Client: The target is a proteinase inhibitor I42 chagasin domain-containing protein from Streptomyces: MGGSVGEVRVSARDSLVRVRAGDDVVVELPENPSTGYRWEITGIEGLDVTGDDHTPAPPGPAGAELVGAGGTRVLRLRAEKAGEGRLELAYRRPWEAEGENEGEYALRVTVV
The starting nanobody, numbered sequentially along its chain, is: EVKLVESGGGLVQPGGSLRLSCAASGSITPFAYIGWYRQTPGKQRDLVADIGESGYTVYGDSVKGRFTISRDNTKNTVYLQMNSLKPEDTAVYYCYGNDNVGSQYWGQGTQVTVSS

Here is the predicted structure of the unmutated complex.
């Protein structure tokens, strides 16, 4: 467990990662909350959320603001102990949680 | 056990203002986001505003520029300042939160009525 703490970034294409105990896992997913849709945590084990942010889309060409452009949900997770971790998210409007989700994300984390 | 309790609703004339509060009680896991949704009679629920852990705010299109959401972490309370109220803002306003361990919470709702 000595030495520096690492950081591993993942996106929607990543379903499995391997990290050392004490590393951060940074999950970046597209999100447009102005539509009412949010990535909601529906399952988490073996990982602690240490940060949760939304980064707006950058301006378009020539600095123009893109109408309707979404941003990025950024979740920072800490993997403290060796073992298996998991994170499950549903992309949905909170009041429609019993319907079909617009999207789903599942990540398995092997912590060594 | 976490509970969300809304207050501050009532009857107000068009053009008036109200301030809603949503207090979270119990042992608190930090919320990923918390805010308000509203339901107008005969219509689906609608996003009013929410605020994330980092302070990032989101507003529904119909309230942008008129409503302001804010958070007081020392009191575990989220506020909605509603200005320039219109009859179409009449609704039950529900507090909602999603915490960072996978739980979702709805308040019981508070009525806001905008009428002369």
């Amino acid at each position: 467990m000595g030495g520096s703490v690492g950081e591993v970034r993942v996106s929607a294409r990543d379903s499995l990662v391997r990290v050392r105990a004490g590393d951060d896992v940074v999950v970046e997913l597209p999100e447009n909350p102005s539509t009412g849709y949010r990535w909601e945590i529906t399952g988490i084990e073996g990982l602690d959320v240490t940060g949760d942010d939304h980064t707006p889309a950058p301006p378009g060409p020539a600095g123009a603001e893109l109408v309707g452009a979404g941003g990025t949900r950024v979740l920072r997770l800490r993997a403290e102990k060796a073992g298996e971790g998991r994170l499950e998210l549903a992309y949905r409007r909170p009041w429609e949680a019993e319907g079909e989700n617009e999207g789903e994300y599942a990540l398995r984390v092997t912590v060594v | 056990e976490v509970k969300l309790v809304e207050s501050g609703g009532g009857l107000v004339q068009p053009g008036g203002s109200l301030r809603l509060s949503c207090a979270a009680s119990g042992s608190i896991t930090p919320f990923a986001y918390i805010g308000w949704y509203r339901q107008t009679p005969g219509k689906q629920r609608d996003l009013v505003a929410d605020i994330g852990e980092s302070g990032y705010t989101v507003y529904g299109d119909s309230v942008k520029g008129r409503f302001t959401i804010s958070r007081d972490n020392t009191k575990n309370t989220v506020y909605l300042q509603m200005n320039s109220l219109k009859p179409e803002d009449t609704a039950v306003y529900y507090c909602y939160g999603n915490d960072n361990v996978g739980s979702q919470y709805w308040g019981q709702g508070t009525q806001v009525t905008v009428s002369s």

Consultant: Every structure and binding change here is a computer prediction, not a measurement.

Client: The nanobody's Q104, in CDR3, hydrogen-bonds to the backbone of target I41. Is predicted binding lower or higher after Q104K?

Consultant: Higher. The lysine forms a salt bridge with target E40, which probably outweighs lying near the like-charged target R92. This variant becomes the parent sequence.

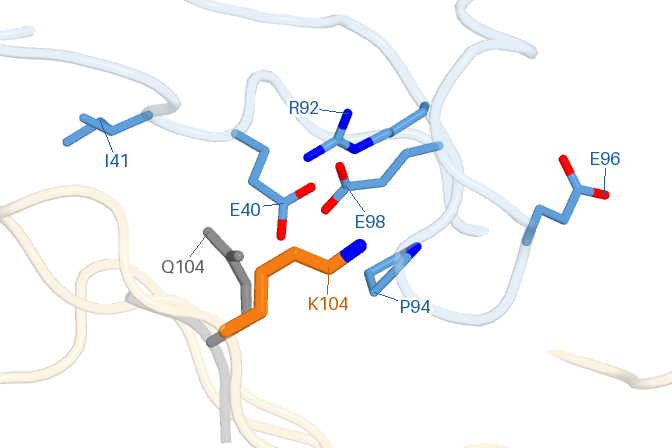
Q104K near target E40, I41 and R92, with the old side chain gray, the new one orange and target residues blue. The close-ups each come from a single predicted structure, whose polar contacts are dashed; the text follows the consensus of the predictions, so the two can differ.

Client: Our Y33, in CDR1, rests against target R38 and P94 and hydrogen-bonds to E40. True or false: Y33I strengthens predicted binding.

Consultant: False; it gets much weaker, and the model cannot place the nanobody reliably. Isoleucine is shorter and has no polar tip, so it probably suits this charged patch poorly. We keep tyrosine.

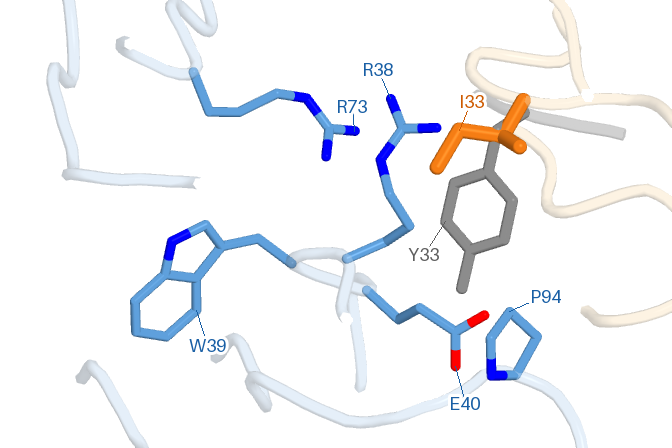
Y33I with target R38, E40 and P94.

Client: Our V58, in CDR2, touches target P33. In the model, does V58Y tighten or loosen the complex?

Consultant: It loosens it. The tyrosine adds contact with target R38 and hydrogen-bonds to H54, but our framework L47 loses target S34 and G36, and our R45 loses a hydrogen bond to target W95. Fitting the ring may unsettle its surroundings, so valine stays.

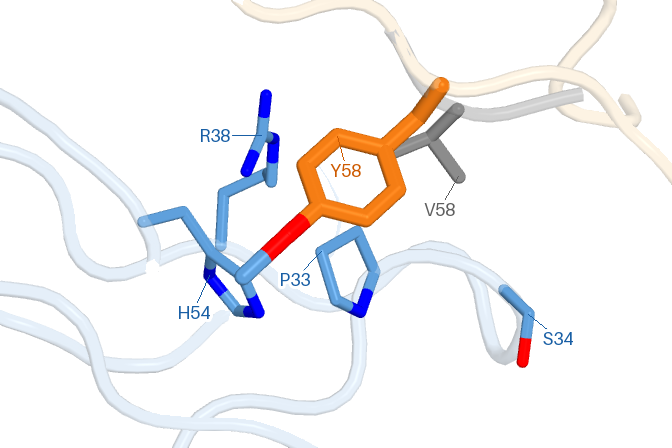
V58Y with target P33, R38 and H54.

Client: Our N100, in CDR3, lies against target V49. What does N100H do to the predicted strength of the complex?

Consultant: Strengthens it. Histidine spans target I41, V49 and D52 and hydrogen-bonds to D52. A polar ring plausibly suits this mix of hydrophobic and acidic residues. The edit joins the parent sequence, although our K104 loses its salt bridge.

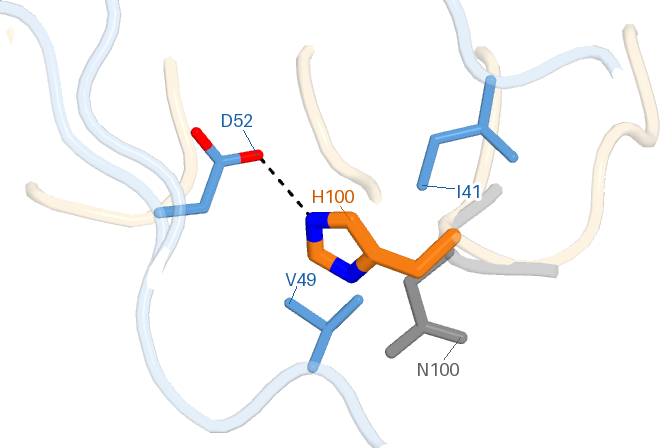
N100H with target I41, V49 and D52.

Client: That leaves our K104 near the positive charge of target R92. Is predicted binding lower or higher after K104R?

Consultant: Higher. Arginine restores the salt bridge to target E40, lies against R92 and P94, and hydrogen-bonds to the P94 backbone. Its broad, flat tip can pack and donate hydrogen bonds at once, which likely offsets the repulsion. We carry it forward.

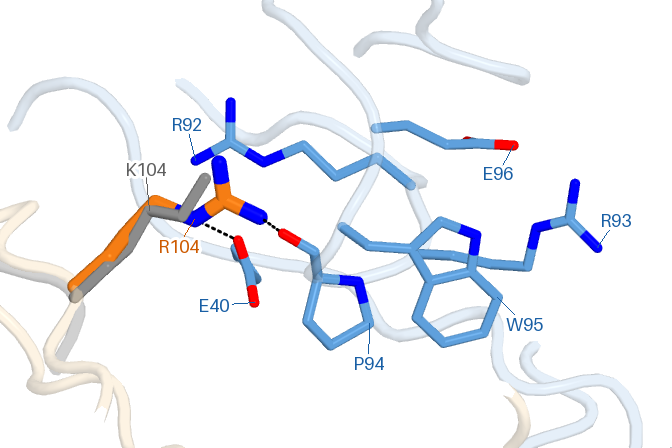
K104R with target E40, R92 and P94.

Client: Our N98, in CDR3, sits against target E40. True or false: N98H strengthens binding in the model.

Consultant: False; it gets weaker. Histidine keeps that contact and adds packing and a backbone hydrogen bond with target I41, so the contacts don't explain the decline. Asparagine stays.

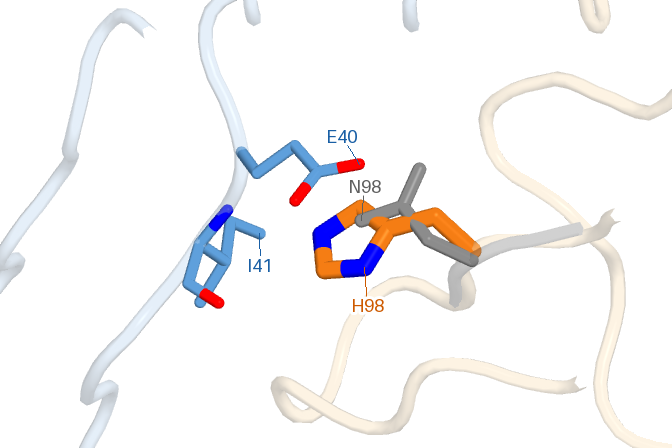
N98H with target E40 and I41.

Client: Our A32 grazes target D52 and R73, our S54 hydrogen-bonds to target D53, and our V58 touches target P33 and S34. Does A32F/S54N/V58Y tighten or loosen the modelled complex?

Consultant: It loosens it considerably. The phenylalanine settles against target I41, V49, D52 and L75, the asparagine bonds to the D52 backbone instead of D53, and the tyrosine bonds to H54. Some neighboring contacts disappear, but no single edit can be blamed, and none is kept.

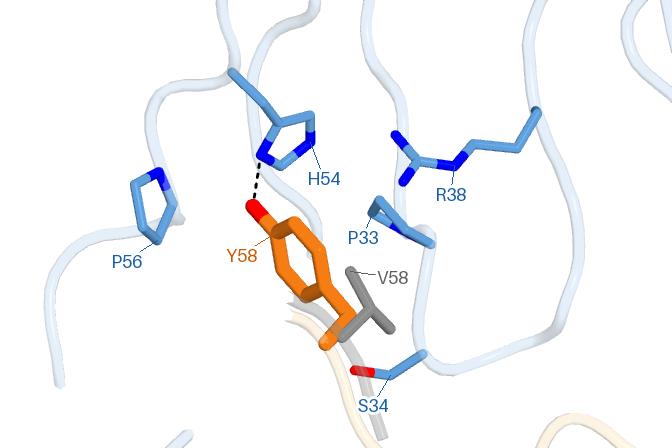
V58Y, one of this round's edits, with target P33, S34 and H54.

Client: Our Y56 lies against target H54 and P56, our N98 meets target E40, and our G102 brushes target I41. What does Y56R/N98K/G102S do to predicted strength?

Consultant: Weakens it sharply, leaving no trustworthy binding arrangement. Losing an aromatic ring or crowding CDR3 could contribute, but this round cannot separate them. The parent sequence stands.

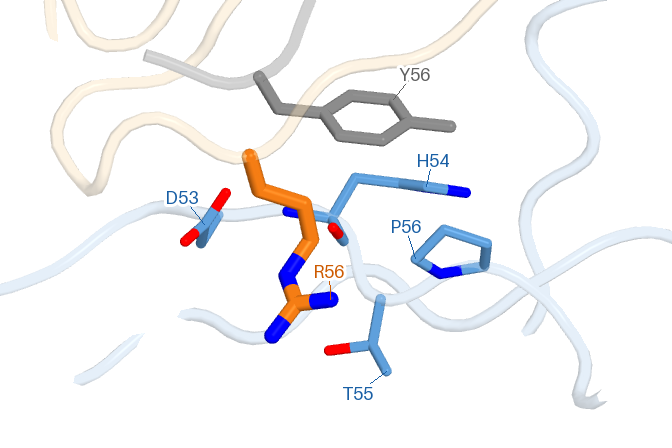
Y56R with target D53, H54 and P56.

Client: Our D50 forms a salt bridge with target R38, our E53 sits against the like-charged target D52, and our G102 skims target I41. Is predicted binding lower or higher after D50Y/E53D/G102R?

Consultant: Much lower. The tyrosine touches target P33 and hydrogen-bonds to R38, but cannot replace the charge pairing, while the other new residues find no lasting partner. The lost salt bridge is a plausible cause, though it is not isolated. We discard all three.

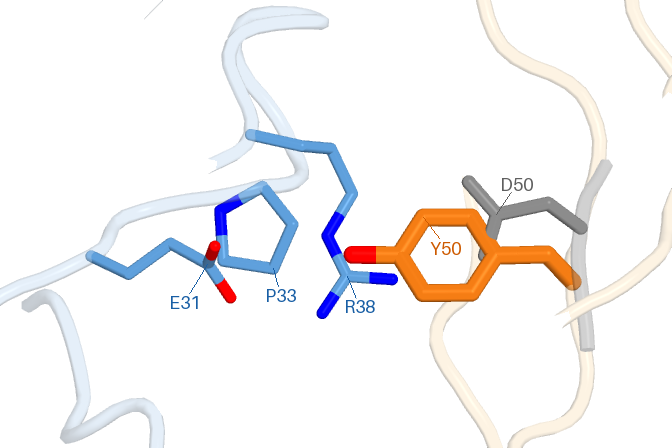
D50Y with target P33 and R38.

Client: Our S54 bonds to target D53, our Y56 rests on target H54 and P56, and our R104 engages target E40, R92 and P94. True or false: S54R/Y56N/R104G strengthens predicted binding.

Consultant: False; it gets far weaker. The new CDR2 residues only graze the target, and glycine makes no stable contact. Giving up interactions in two loops at once probably explains it, and the parent sequence is unchanged.

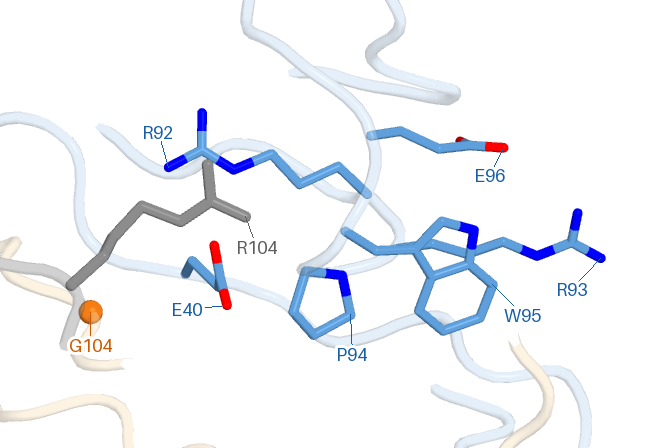
R104G with target E40, R92 and P94.

Client: Our A32 is only just within reach of target D52 and R73, our Y33 contacts target R38 and E40, and our V58 meets target P33 and S34. In the model, does A32F/Y33R/V58Y tighten or loosen the complex?

Consultant: It tightens it, and the nanobody shifts position. The phenylalanine covers target I41, V49, D52 and L75. The arginine makes a salt bridge and a backbone hydrogen bond with target D52, despite the nearby R38 and R73, and the tyrosine lies against target P33, R38 and H54.

A32F and V58Y fared badly alongside S54N, so their value may depend on the arginine and the shifted fit. The credit belongs to the set, which enters the parent sequence.

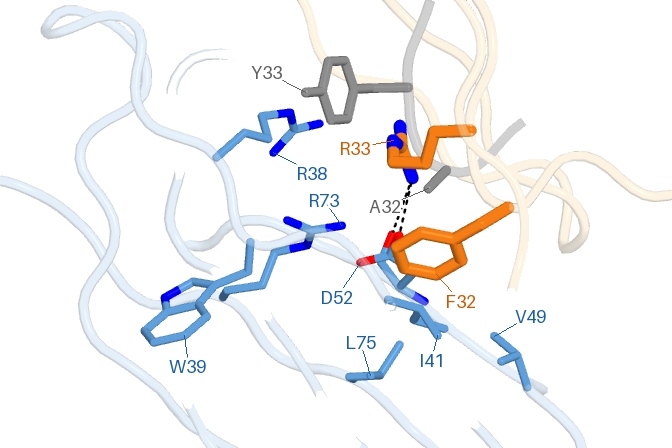
Y33R and A32F with target R38, I41, V49, D52, R73 and L75.

Client: Our S54 now hydrogen-bonds to the backbone of target V49. What does S54G do to the complex's predicted strength?

Consultant: Nothing notable. Glycine loses that bond, but our Y56 gains one to the backbone of target T50, perhaps compensating. Serine stays.

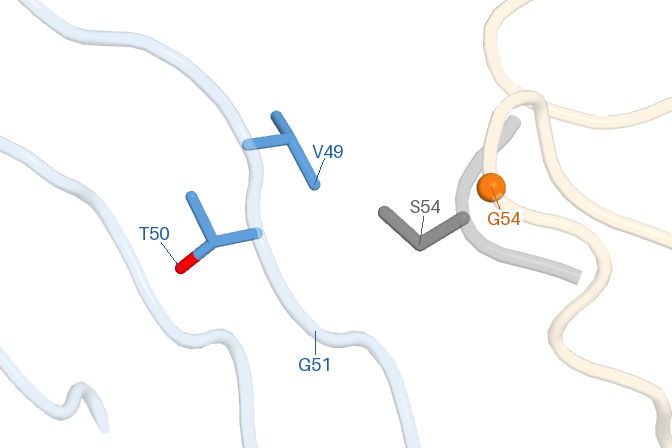
S54G with target V49, T50 and G51.

Client: Our R33 pairs with target D52, and our D99 brushes target I41. Our R104 now pairs with target E98, touches R92, and bonds to the backbones of P94 and E96. Is predicted binding lower or higher after R33F/D99G/R104G?

Consultant: Far lower, with no dependable placement of the nanobody. Removing both arginines' salt bridges is the likely reason, though the edits' shares are unknown. None is kept.

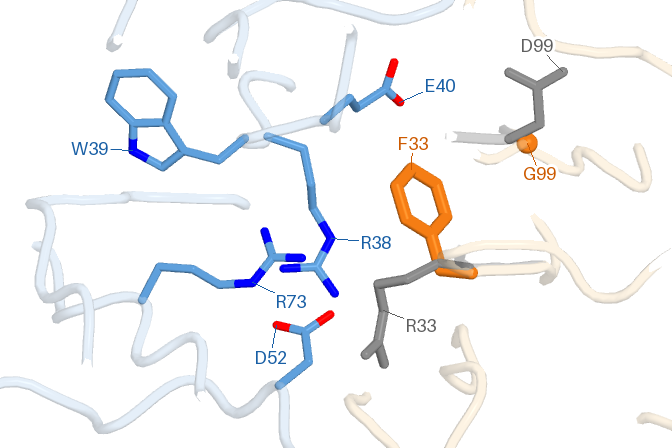
R33F and D99G, with the variant overlaid on the parent's pose, near target R38, D52 and R73.

Client: Our R33 holds target D52 by both side chain and backbone. True or false: R33N alone strengthens predicted binding.

Consultant: False; it gets much weaker. Asparagine hydrogen-bonds to target R73 and the W39 backbone but lets go of D52. Short, neutral hydrogen bonding apparently cannot replace arginine's reach and charge in this arrangement, so arginine stays.

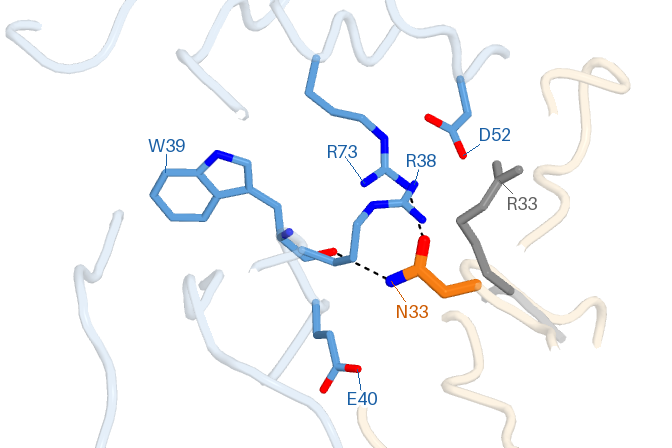
R33N with target W39, D52 and R73.

Client: Our R33 pairs with target D52, our D50 pairs with target R38, and our Y58 touches target P33, R38 and H54. Does R33L/D50E/Y58F tighten or loosen the modelled complex?

Consultant: It loosens it greatly. Glutamate preserves the salt bridge to target R38, but leucine merely rests against R38, and phenylalanine keeps only target P33. Losing the D52 pairing fits the previous round, though the other edits may contribute. We keep the parent sequence.

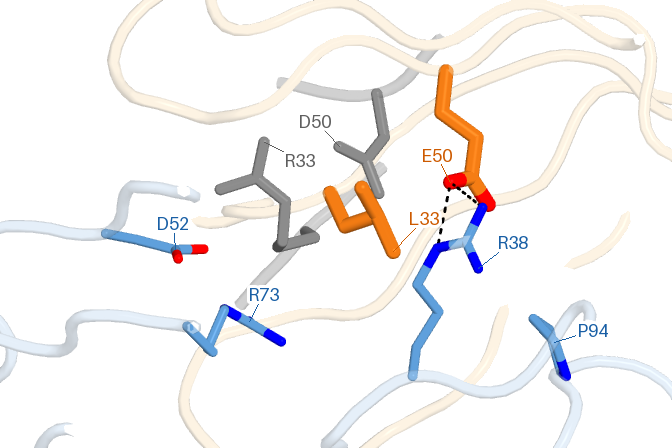
R33L and D50E with target R38, D52 and R73.

Client: Our R104 contacts target R92, P94, E96 and E98. What does R104G by itself do to predicted strength?

Consultant: Weakens it severely. Glycine has no side chain to hold that loop, and our F32 and R33 lose contacts too. The arginine seems to steady the wider interface, so it stays.

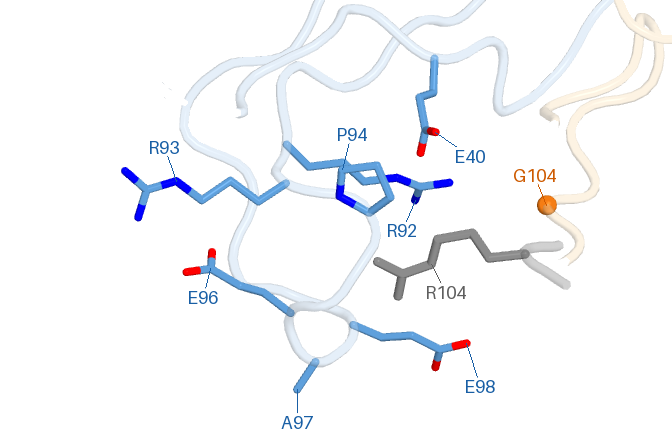
R104G with target R92, P94, E96 and E98.

Client: Our H100 now lies against target I41 and I44, our V101 grazes target I41 and T42, and our R104 pairs with target E98 beside R92. Is predicted binding lower or higher after H100I/V101N/R104E?

Consultant: Much lower. Isoleucine hardly reaches the target, and asparagine makes no consistent contact. Glutamate gains a salt bridge to target R92, but sits near the like-charged E40 and gives up arginine's hold on the loop. That trade probably hurts, though it is not tested alone. We drop all three.

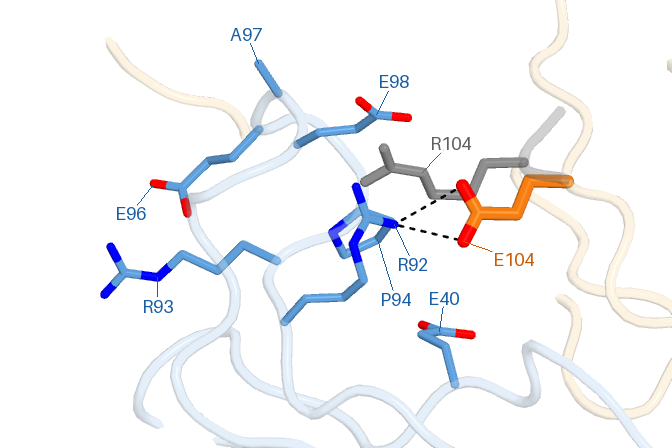
R104E with target E40, R92 and E98.

Client: Our Y56 lies along target G51, D52 and D53. True or false: Y56L strengthens predicted binding.

Consultant: False; it is essentially unchanged. Leucine still covers target D52 and D53, suggesting that a large nonpolar side chain is enough here. Tyrosine stays.

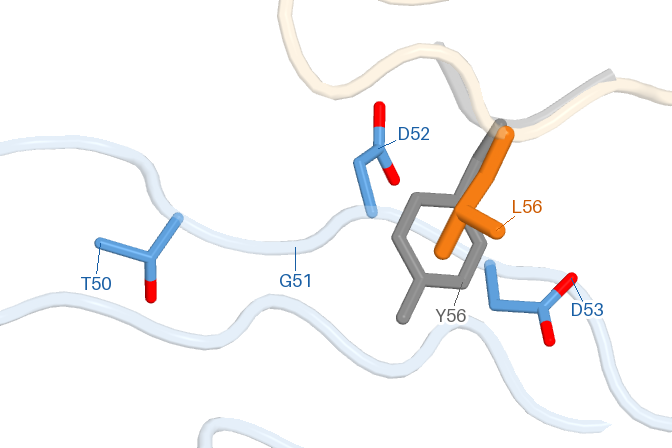
Y56L with target G51, D52 and D53.

Client: Which design comes out best overall?

Consultant: The parent sequence, carrying A32F/Y33R/V58Y/N100H/Q104R. It has a confidently modelled interface and is predicted to bind far better than the start: EVKLVESGGGLVQPGGSLRLSCAASGSITPFFRIGWYRQTPGKQRDLVADIGESGYTYYGDSVKGRFTISRDNTKNTVYLQMNSLKPEDTAVYYCYGNDHVGSRYWGQGTQVTVSS

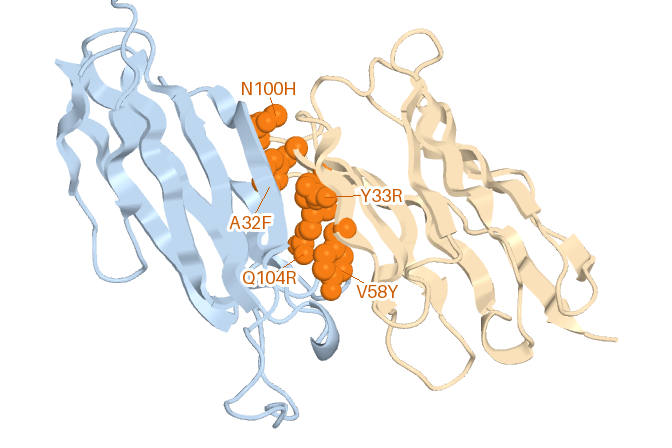
The whole final complex, with the target pale blue, the nanobody pale orange and side chains that differ from the start as orange spheres.

Client: What does this target want from a binder?

Consultant: The predictions favor two arginine anchors: nanobody position 33 reaching target D52, and position 104 gripping the target loop from R92 to E98. Both sit near positive target residues, but their salt bridges and backbone hydrogen bonds appear to be worth that cost. Single edits give these two the firmest support.

Around them, the favored design has an acid at nanobody position 50 for target R38, histidine at 100 against target I41 and I44, and asparagine at 98 for target E40. Phenylalanine at 32 covers target I41, V49 and L75, and tyrosine at 58 meets target P33, R38 and H54, though both rings succeed only in combination with our R33. Our Y37, R45 and W106 gather around target W95, but no edit tests them.

Nanobody positions 54 and 56 look more forgiving, accepting glycine and leucine respectively. The predictions argue against short or purely hydrophobic residues at 33, removing the side chain at 104, histidine at 98 and, less certainly, an acid at 104 or a neutral residue at 50. They also warn against judging an edit by added contacts alone, since a larger side chain can touch more of the target and still weaken the modelled complex.